The target is a bacterial carboxymuconolactone decarboxylase-like domain-containing protein.

Target sequence: MKYILKPLQEPFSELASAIFAKYPKGKDGYIIQLFRVFANSDRFLKGKGVVGLLDKESPLSIREREIVILRVTANLNCEYEWGVHVSAFSKAAELDDKQIAATRLSAPVVDCWTKRDQLLLKSVDDLCSNAQIQLPHYDTFQNTWNLEQQLEIFALCGNYHTVSFIANTTRLDPEDTSAKFPSN

Starting minibinder sequence: DDDDDVDLSKKSDKEIVEVMQDVADIAEAEGDDGVTLESLAHMRVGFPAEFNRFVKRKLARRR

Predicted structure:
């Protein structure tokens, strides 16, 4: 067990210190756990290991992006990242509490979703489970999202699998102020 | 400190996300690849007061 991946503590490398100097920091200079895990690789910390798909030029609405992200992280049991996205984006995405809780349900089809949202959730579930959107709803998916949007959905699924692998494997607890999975 | 005082407490959640996107765009143009919408989201959730000061400073430097 010579190489244990975990959130680093100070002192950071010269590069990580320079990058973190530009971040907003918590009390006493606190840097959140996920980025302290990334700091184990200068290349990864520079943002080249995770594709930035949340910018203004995304072909998806904030609502669509957050539905994908919340469902992927919920499917992978990644409370760390699910919680951050609920807290940071769910209101801007116009997701209500019932819809947020529903992203943790095993079946994506519930009465709190539009038909378009239900199709997106089902498509994400197929991608997570089978690496392939299944017929017959793949035909409806192709009629609903254009080619650029389809690629973005696939890339978001991939990106948040990667984030979930890292957060889960390193056993990150949710940040104190992040939303938590609903209780059973 | 700049005279351009961005008061995030008066902004809707959508407006705050737009501000975060602007800050991420500025950071990308400056070569600060680690300051992204994702990293800003984590900081906003964990440290809202520090996040607000960071956003204010970044936007003031952009003009």
């Amino acid at each position: 067990m010579k190489y244990i991946l975990k959130p680093l503590q100070e002192p950071f490398s010269e590069l990580a210190s320079a990058i973190f100097a530009k971040y907003p920091k918590g009390k006493d200079g606190y840097i959140i756990q996920l980025f302290r895990v990334f700091a184990n690789s200068d290349r990864f910390l520079k943002g080249k290991g995770v594709v930035g798909l949340l910018d203004k030029e995304s072909p998806l609405s904030i609502r669509e992006r957050e539905i994908v992200i919340l469902r992927v992280t919920a499917n992978l049991n990644c409370e760390y990242e699910w919680g951050v996205h609920v807290s940071a984006f769910s209101k801007a995405a116009e997701l209500d509490d019932k819809q947020i809780a529903a992203t943790r349900l095993s079946a994506p089809v519930v009465d709190c979703w539009t038909k378009r949202d239900q199709l997106l959730l089902k498509s994400v579930d197929d991608l997570c489970s089978n690496a392939q959107i299944q017929l017959p709803h793949y035909d409806t998916f192709q009629n609903t999202w254009n080619l650029e949007q389809q690629l973005e959905i696939f890339a978001l699924c991939g990106n948040y699998h990667t984030v979930s692998f890292i957060a889960n494997t390193t056993r990150l607890d949710p940040e104190d102020t992040s939303a938590k999975f609903p209780s059973n | 400190d700049d005279d351009d005082d961005v008061d995030l407490s008066k902004k809707s959640d959508k407006e705050i996300v737009e501000v975060m996107q602007d800050v991420a765009d500025i950071a990308e143009a400056e070569g600060d690849d680690g300051v992204t919408l994702e990293s800003l989201a984590h900081m906003r959730v964990g440290f809202p007061a520090e996040f607000n000061r960071f956003v204010k400073r970044k936007l003031a430097r952009r003009r």

Every structure and outcome here reflects a prediction model's view of the interface, and none is a lab result.

## Mutant 1: H42M

H42, on the binder's second helix, nestles against the target's I32, L34, F35, Y80 and V84 and hydrogen-bonds to its E81. Swap in H42M and the binder is predicted to bind much like the starting design.

The methionine touches only the target's V84 and E175, and the binder's E38 and R44 lose hydrogen bonds too. The contacts don't explain why this costs so little. The substitution is not kept.

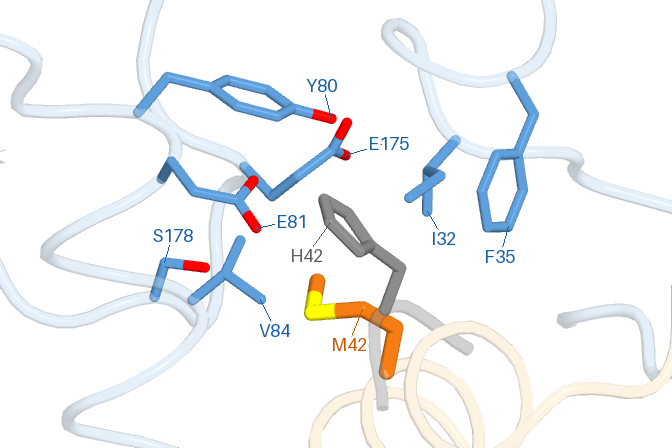
H42M, with the old side chain in gray, the new one in orange, and target residues including F35, E81 and V84 in blue. Only one of the repeated predictions is pictured each time, with dashes for its possible hydrogen bonds; the text follows the consensus of the predictions, so the two can differ.

## Mutant 2: Q21D

On the binder's first helix, Q21 hydrogen-bonds to the backbone of target L54 and rests against target K56. Given Q21D, the binder is expected to bind about as well as before.

Aspartate loses the hydrogen bond but stays against K56, where its negative charge may compensate. The design keeps Q21.

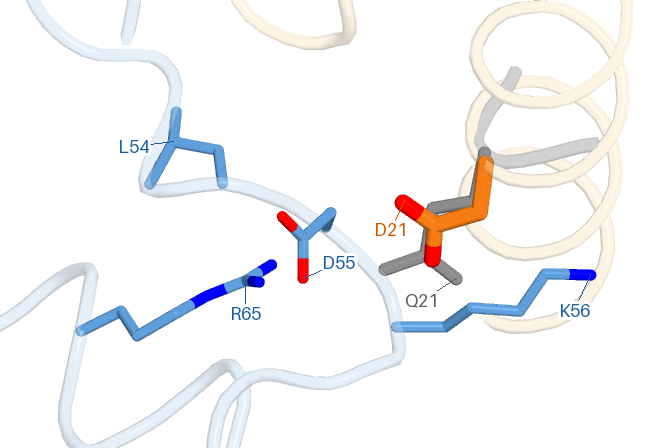
Q21D beside the target's L54, D55, K56 and R65.

## Mutant 3: K14I

The binder's K14, also on the first helix, touches target A92 and forms a salt bridge with target E94. K14I appears to have little effect on predicted binding.

Isoleucine retains only the A92 contact, which suggests that the salt bridge is dispensable. With nothing gained, K14 stays.

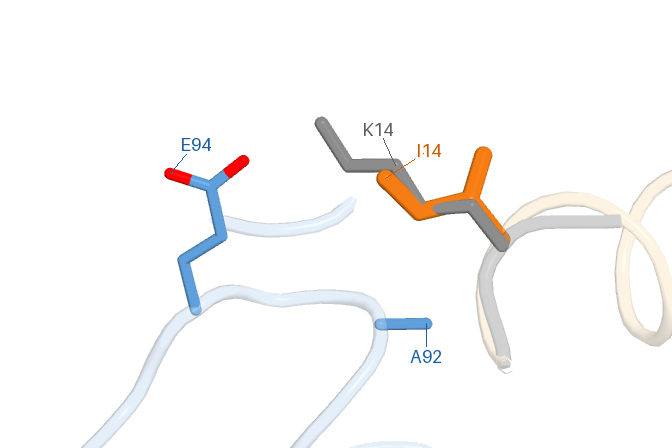
K14I with the target's A92 and E94.

## Mutant 4: L37V

L37, on the binder's second helix, sits against the target's hydrophobic L54 and F89. Were the binder to take on L37V, the predicted result would be a large improvement in binding.

Valine touches the same residues, and the binder's Q21 now also reaches target D55. The contacts barely account for so large a gain, though a shorter hydrophobic side chain may let the helices settle more comfortably. This becomes the best design so far, and L37V is carried forward.

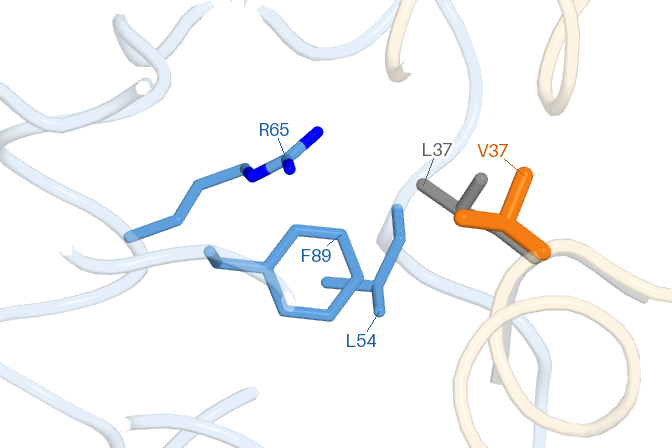
L37V among the target's L54, R65 and F89.

## Mutant 5: D22G

D22, on the binder's first helix, forms a salt bridge with target K56. With D22G, the modelled interface is about as good as that of the best design so far.

Glycine makes no lasting contact, and a few contacts shift elsewhere. This charge pair probably adds little, as is common for salt bridges exposed to water. D22 is retained.

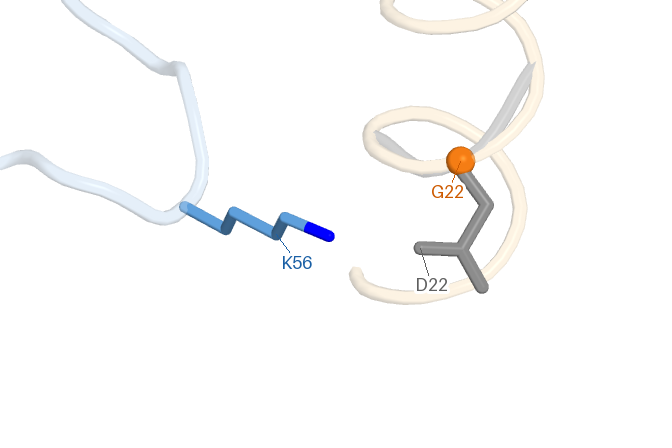
D22G near the target's K56.

## Mutant 6: D33A

D33, in the loop after the binder's first helix, only grazes the target's L45 and K46. Following D33A, the binder is predicted to bind about as strongly as before.

Alanine has no consistent partner, and the binder's E50 loses touch with target K27. The aspartate seems to contribute little, and the substitution is set aside.

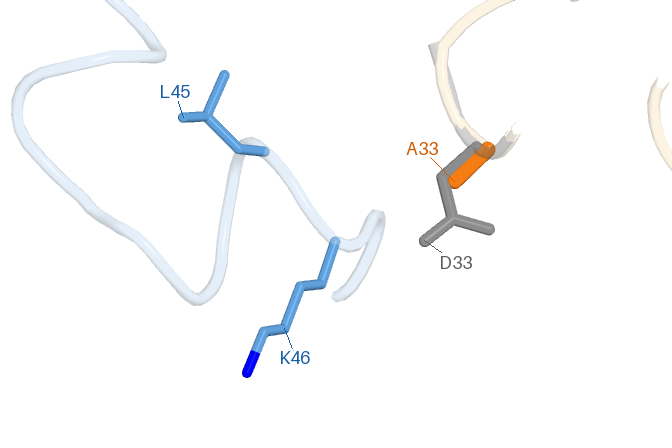
D33A with the target's L45 and K46.

## Mutant 7: F54P

F54, on the binder's third helix, lies against target P24. Swap in F54P and the predicted binding ends up far weaker.

Proline still touches P24, but the binder's F47 and E50 lose target K27 and its V45 stops packing against target T177, while new contacts form around binder positions 34 to 38. Proline lacks the backbone NH that a helix needs, so it may distort the third helix as well as removing an aromatic surface. F54 stays.

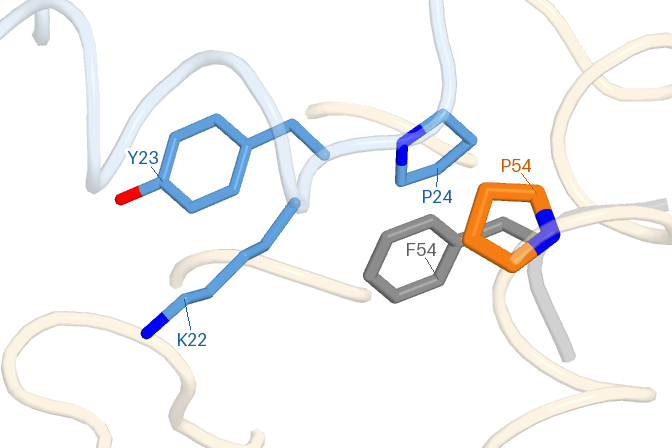
F54P beside the target's K22, Y23 and P24.

## Mutant 8: E38D

In the best design so far, E38 on the second helix hydrogen-bonds to the backbone of target L53 and touches target L54. If the binder is given E38D, its predicted binding hardly changes.

Aspartate keeps the L54 contact and hydrogen-bonds to target Y160 instead, close to the like charge of target E81. One polar contact may simply replace another. The design keeps E38.

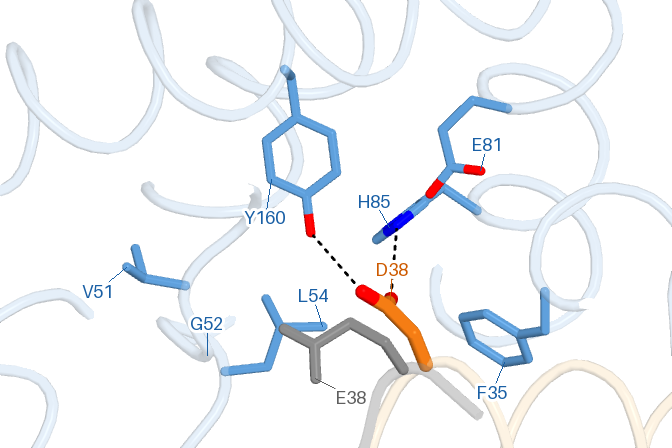
E38D among target residues including L54, E81, H85 and Y160.

## Mutant 9: D32N

The binder's loop residue D32 rests against target K22. D32N appears to leave modelled binding about where it was.

Asparagine stays against K22 and hydrogen-bonds to its backbone, so a negative charge seems optional here. The substitution is not carried forward.

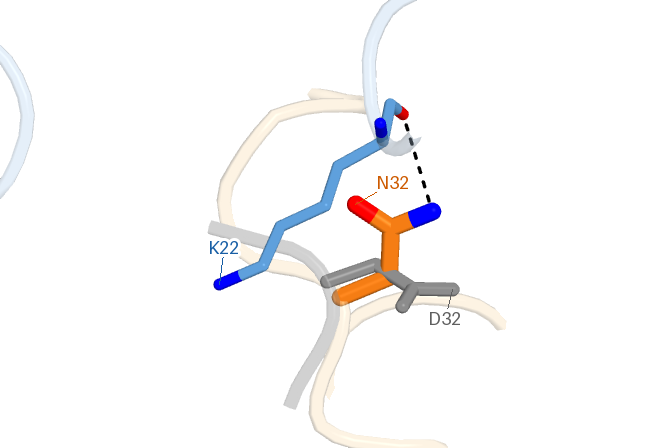
D32N next to the target's K22.

## Mutant 10: D22E

This substitution lengthens the first-helix acid that pairs with target K56. Were the binder to take on D22E, the expected result would be no real change in binding.

Glutamate keeps the charge yet finds no stable contact. As with glycine, losing the salt bridge seems to cost little. D22 remains.

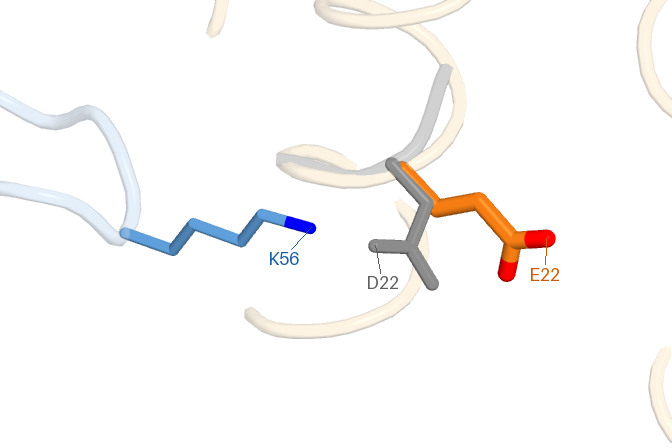
D22E near the target's K56.

## Mutant 11: G31Q

G31, in the binder's loop, just brushes target K22. The computed interface for G31Q is roughly on a par with the best design so far.

Glutamine finds no lasting partner on the target, probably because it points toward solvent. G31 stays.

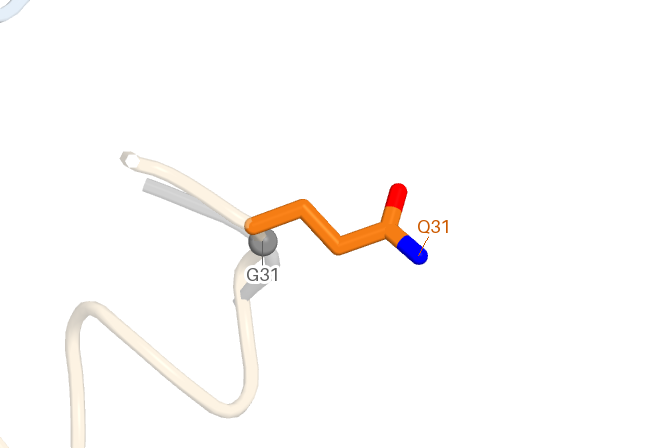
G31Q, with no target residue close enough to be drawn.

## Mutant 12: Q21L

The binder's Q21 now touches target D55 and K56 while hydrogen-bonding to the backbone of target L54. Following Q21L, the binder is predicted to bind more weakly.

Leucine still touches D55 and K56 but cannot make the hydrogen bond, and a few new contacts elsewhere do not compensate. Q21D loses that bond without penalty in the starting design, so the likelier problem is a greasy side chain beside charged residues. Q21 is retained.

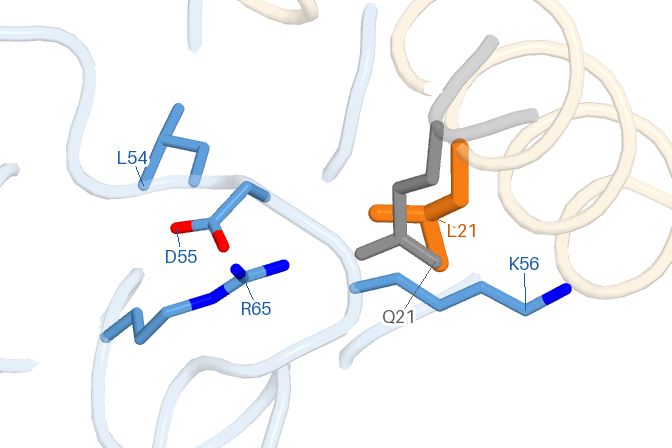
Q21L beside the target's L54, D55, K56 and R65.

## Mutant 13: V45E

At the end of the binder's second helix, V45 contacts the target's S87, A88 and T177, and its backbone hydrogen-bonds to T177. Swap in V45E and the model gives a weaker binder.

Glutamate keeps S87 and A88 but loses both links to T177. This spot probably suits a compact nonpolar group better than a long charged one. V45 stays.

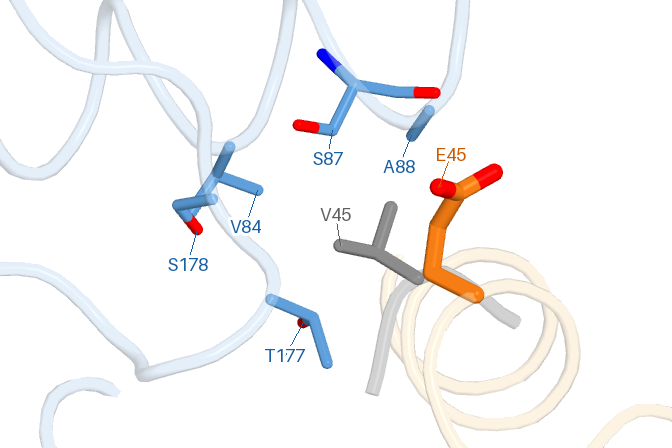
V45E among the target's V84, S87, A88, T177 and S178.

## Mutant 14: S39G

S39, on the binder's second helix, leans on target F35. If the binder is given S39G, it is expected to bind much as before.

Glycine only skims F35, which suggests that the serine's contact is a minor one. The substitution is dropped.

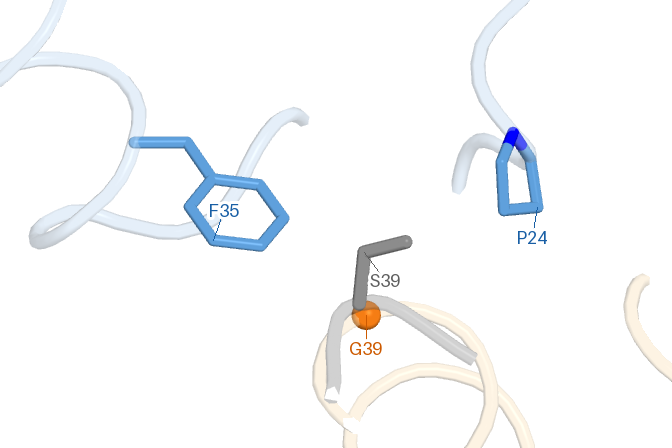
S39G with the target's P24 and F35.

## Mutant 15: M43K

M43, on the binder's second helix, lies against P24 and K25 in a target loop. M43K appears to impair predicted binding severely.

Lysine keeps both contacts and even hydrogen-bonds to their backbones. However, the binder's L40 loses target P24, and its F47 and E50 lose target K27. A positive charge may be costly to tuck against this lysine-rich loop, loosening the packing around it. M43 is kept.

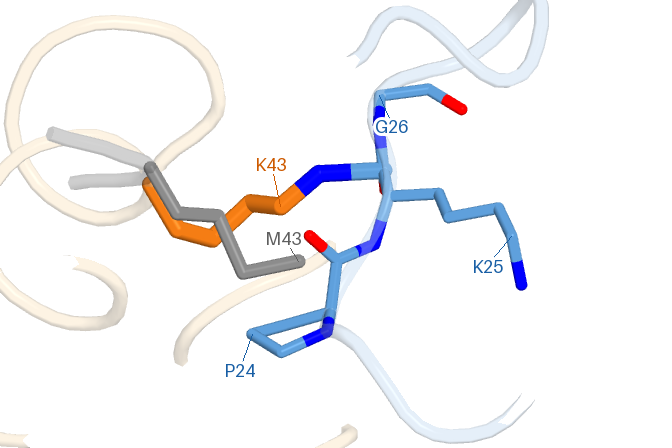
M43K beside the target's P24, K25 and G26.

## Mutant 16: D13N

D13, on the binder's first helix, touches the target's K91 and A92. Were the binder to take on D13N, predicted binding would be essentially unchanged.

Asparagine holds the same contacts, so the negative charge near K91 seems unimportant. D13 stays.

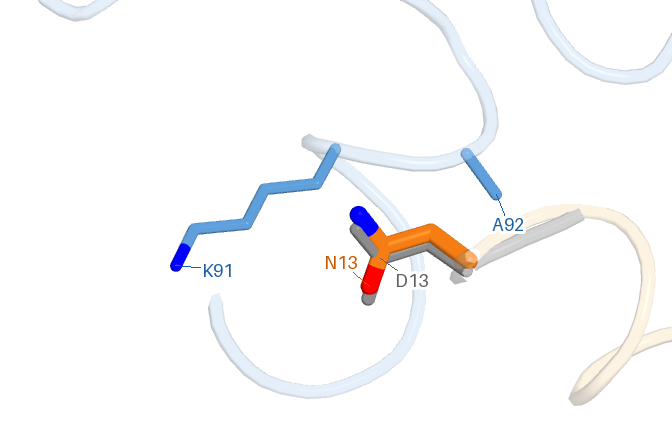
D13N with the target's K91 and A92.

## Mutant 17: M43L

Here leucine replaces the binder's M43, which rests on target P24 and K25. The computed interface for M43L is better than that of the best design so far.

Leucine has the same partners. Nearby, the binder's V45 trades packing against target T177 for V84 and S178, and its F47 gains target I32. A less flexible hydrophobic side chain may seat this end of the helix more snugly. M43L joins L37V in the best design so far.

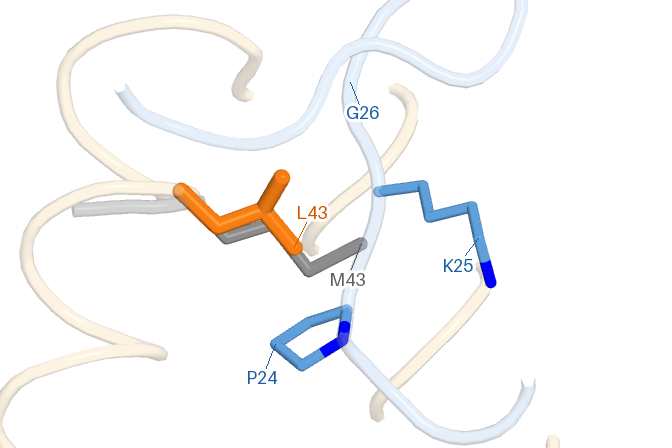
M43L beside the target's P24, K25 and G26.

## Mutant 18: L43Y

The binder's new L43, against target P24 and K25, now gives way to an aromatic ring. Following L43Y, the binder is predicted to bind about as strongly as with leucine.

Tyrosine keeps those contacts, reaches target I32 and F35, and hydrogen-bonds to the I32 backbone. Other contacts rearrange: the binder's D32 loses a salt bridge to target K22, and its E38 swaps a hydrogen bond with target H85 for one with the backbone of target L53. Gains and losses may cancel, and L43 stays.

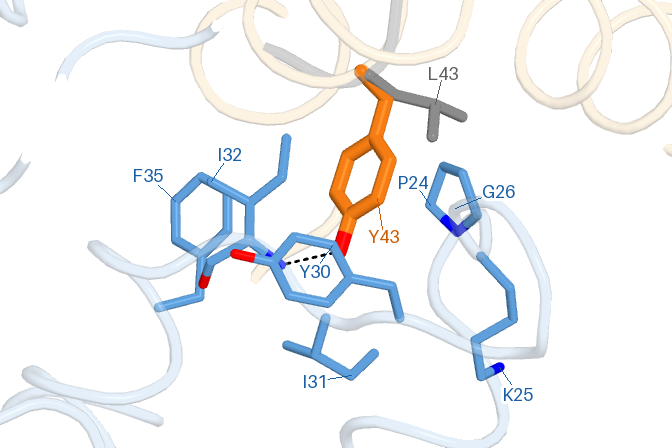
L43Y among target residues including P24, K25, I32 and F35.

## The final design

The best design overall carries L37V and M43L. It is predicted to bind far better than the starting design, and its interface is modelled with confidence.

Final sequence: DDDDDVDLSKKSDKEIVEVMQDVADIAEAEGDDGVTVESLAHLRVGFPAEFNRFVKRKLARRR

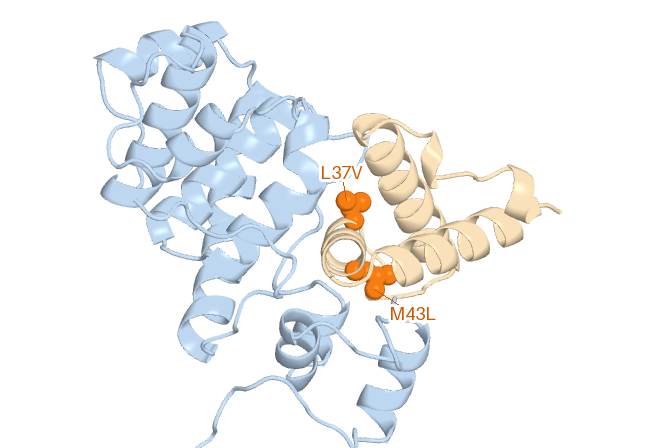
The final complex, with the target in pale blue, the binder in pale orange, and the L37V and M43L side chains as orange spheres.

## What this target wants

The predictions favor well-fitted hydrophobic side chains along the binder's second helix. At position 37, valine suits the target's L54 and F89 much better than leucine does. At position 43, facing target P24 and K25, leucine beats methionine and tyrosine does about as well as leucine. At position 45, valine is preferred to glutamate beside target S87 and A88.

On the binder's other helices, the predictions favor a polar residue at position 21, near target D55 and K56, and phenylalanine over proline at position 54. Binder positions 13, 14, 22, 31, 32, 33, 38, 39 and even the well-connected 42 tolerate the individual substitutions tried, without benefit.

The changes to avoid are lysine at 43, glutamate at 45, leucine at 21 and proline at 54. In these models, the fit of nonpolar side chains seems to matter more than any single salt bridge or hydrogen bond.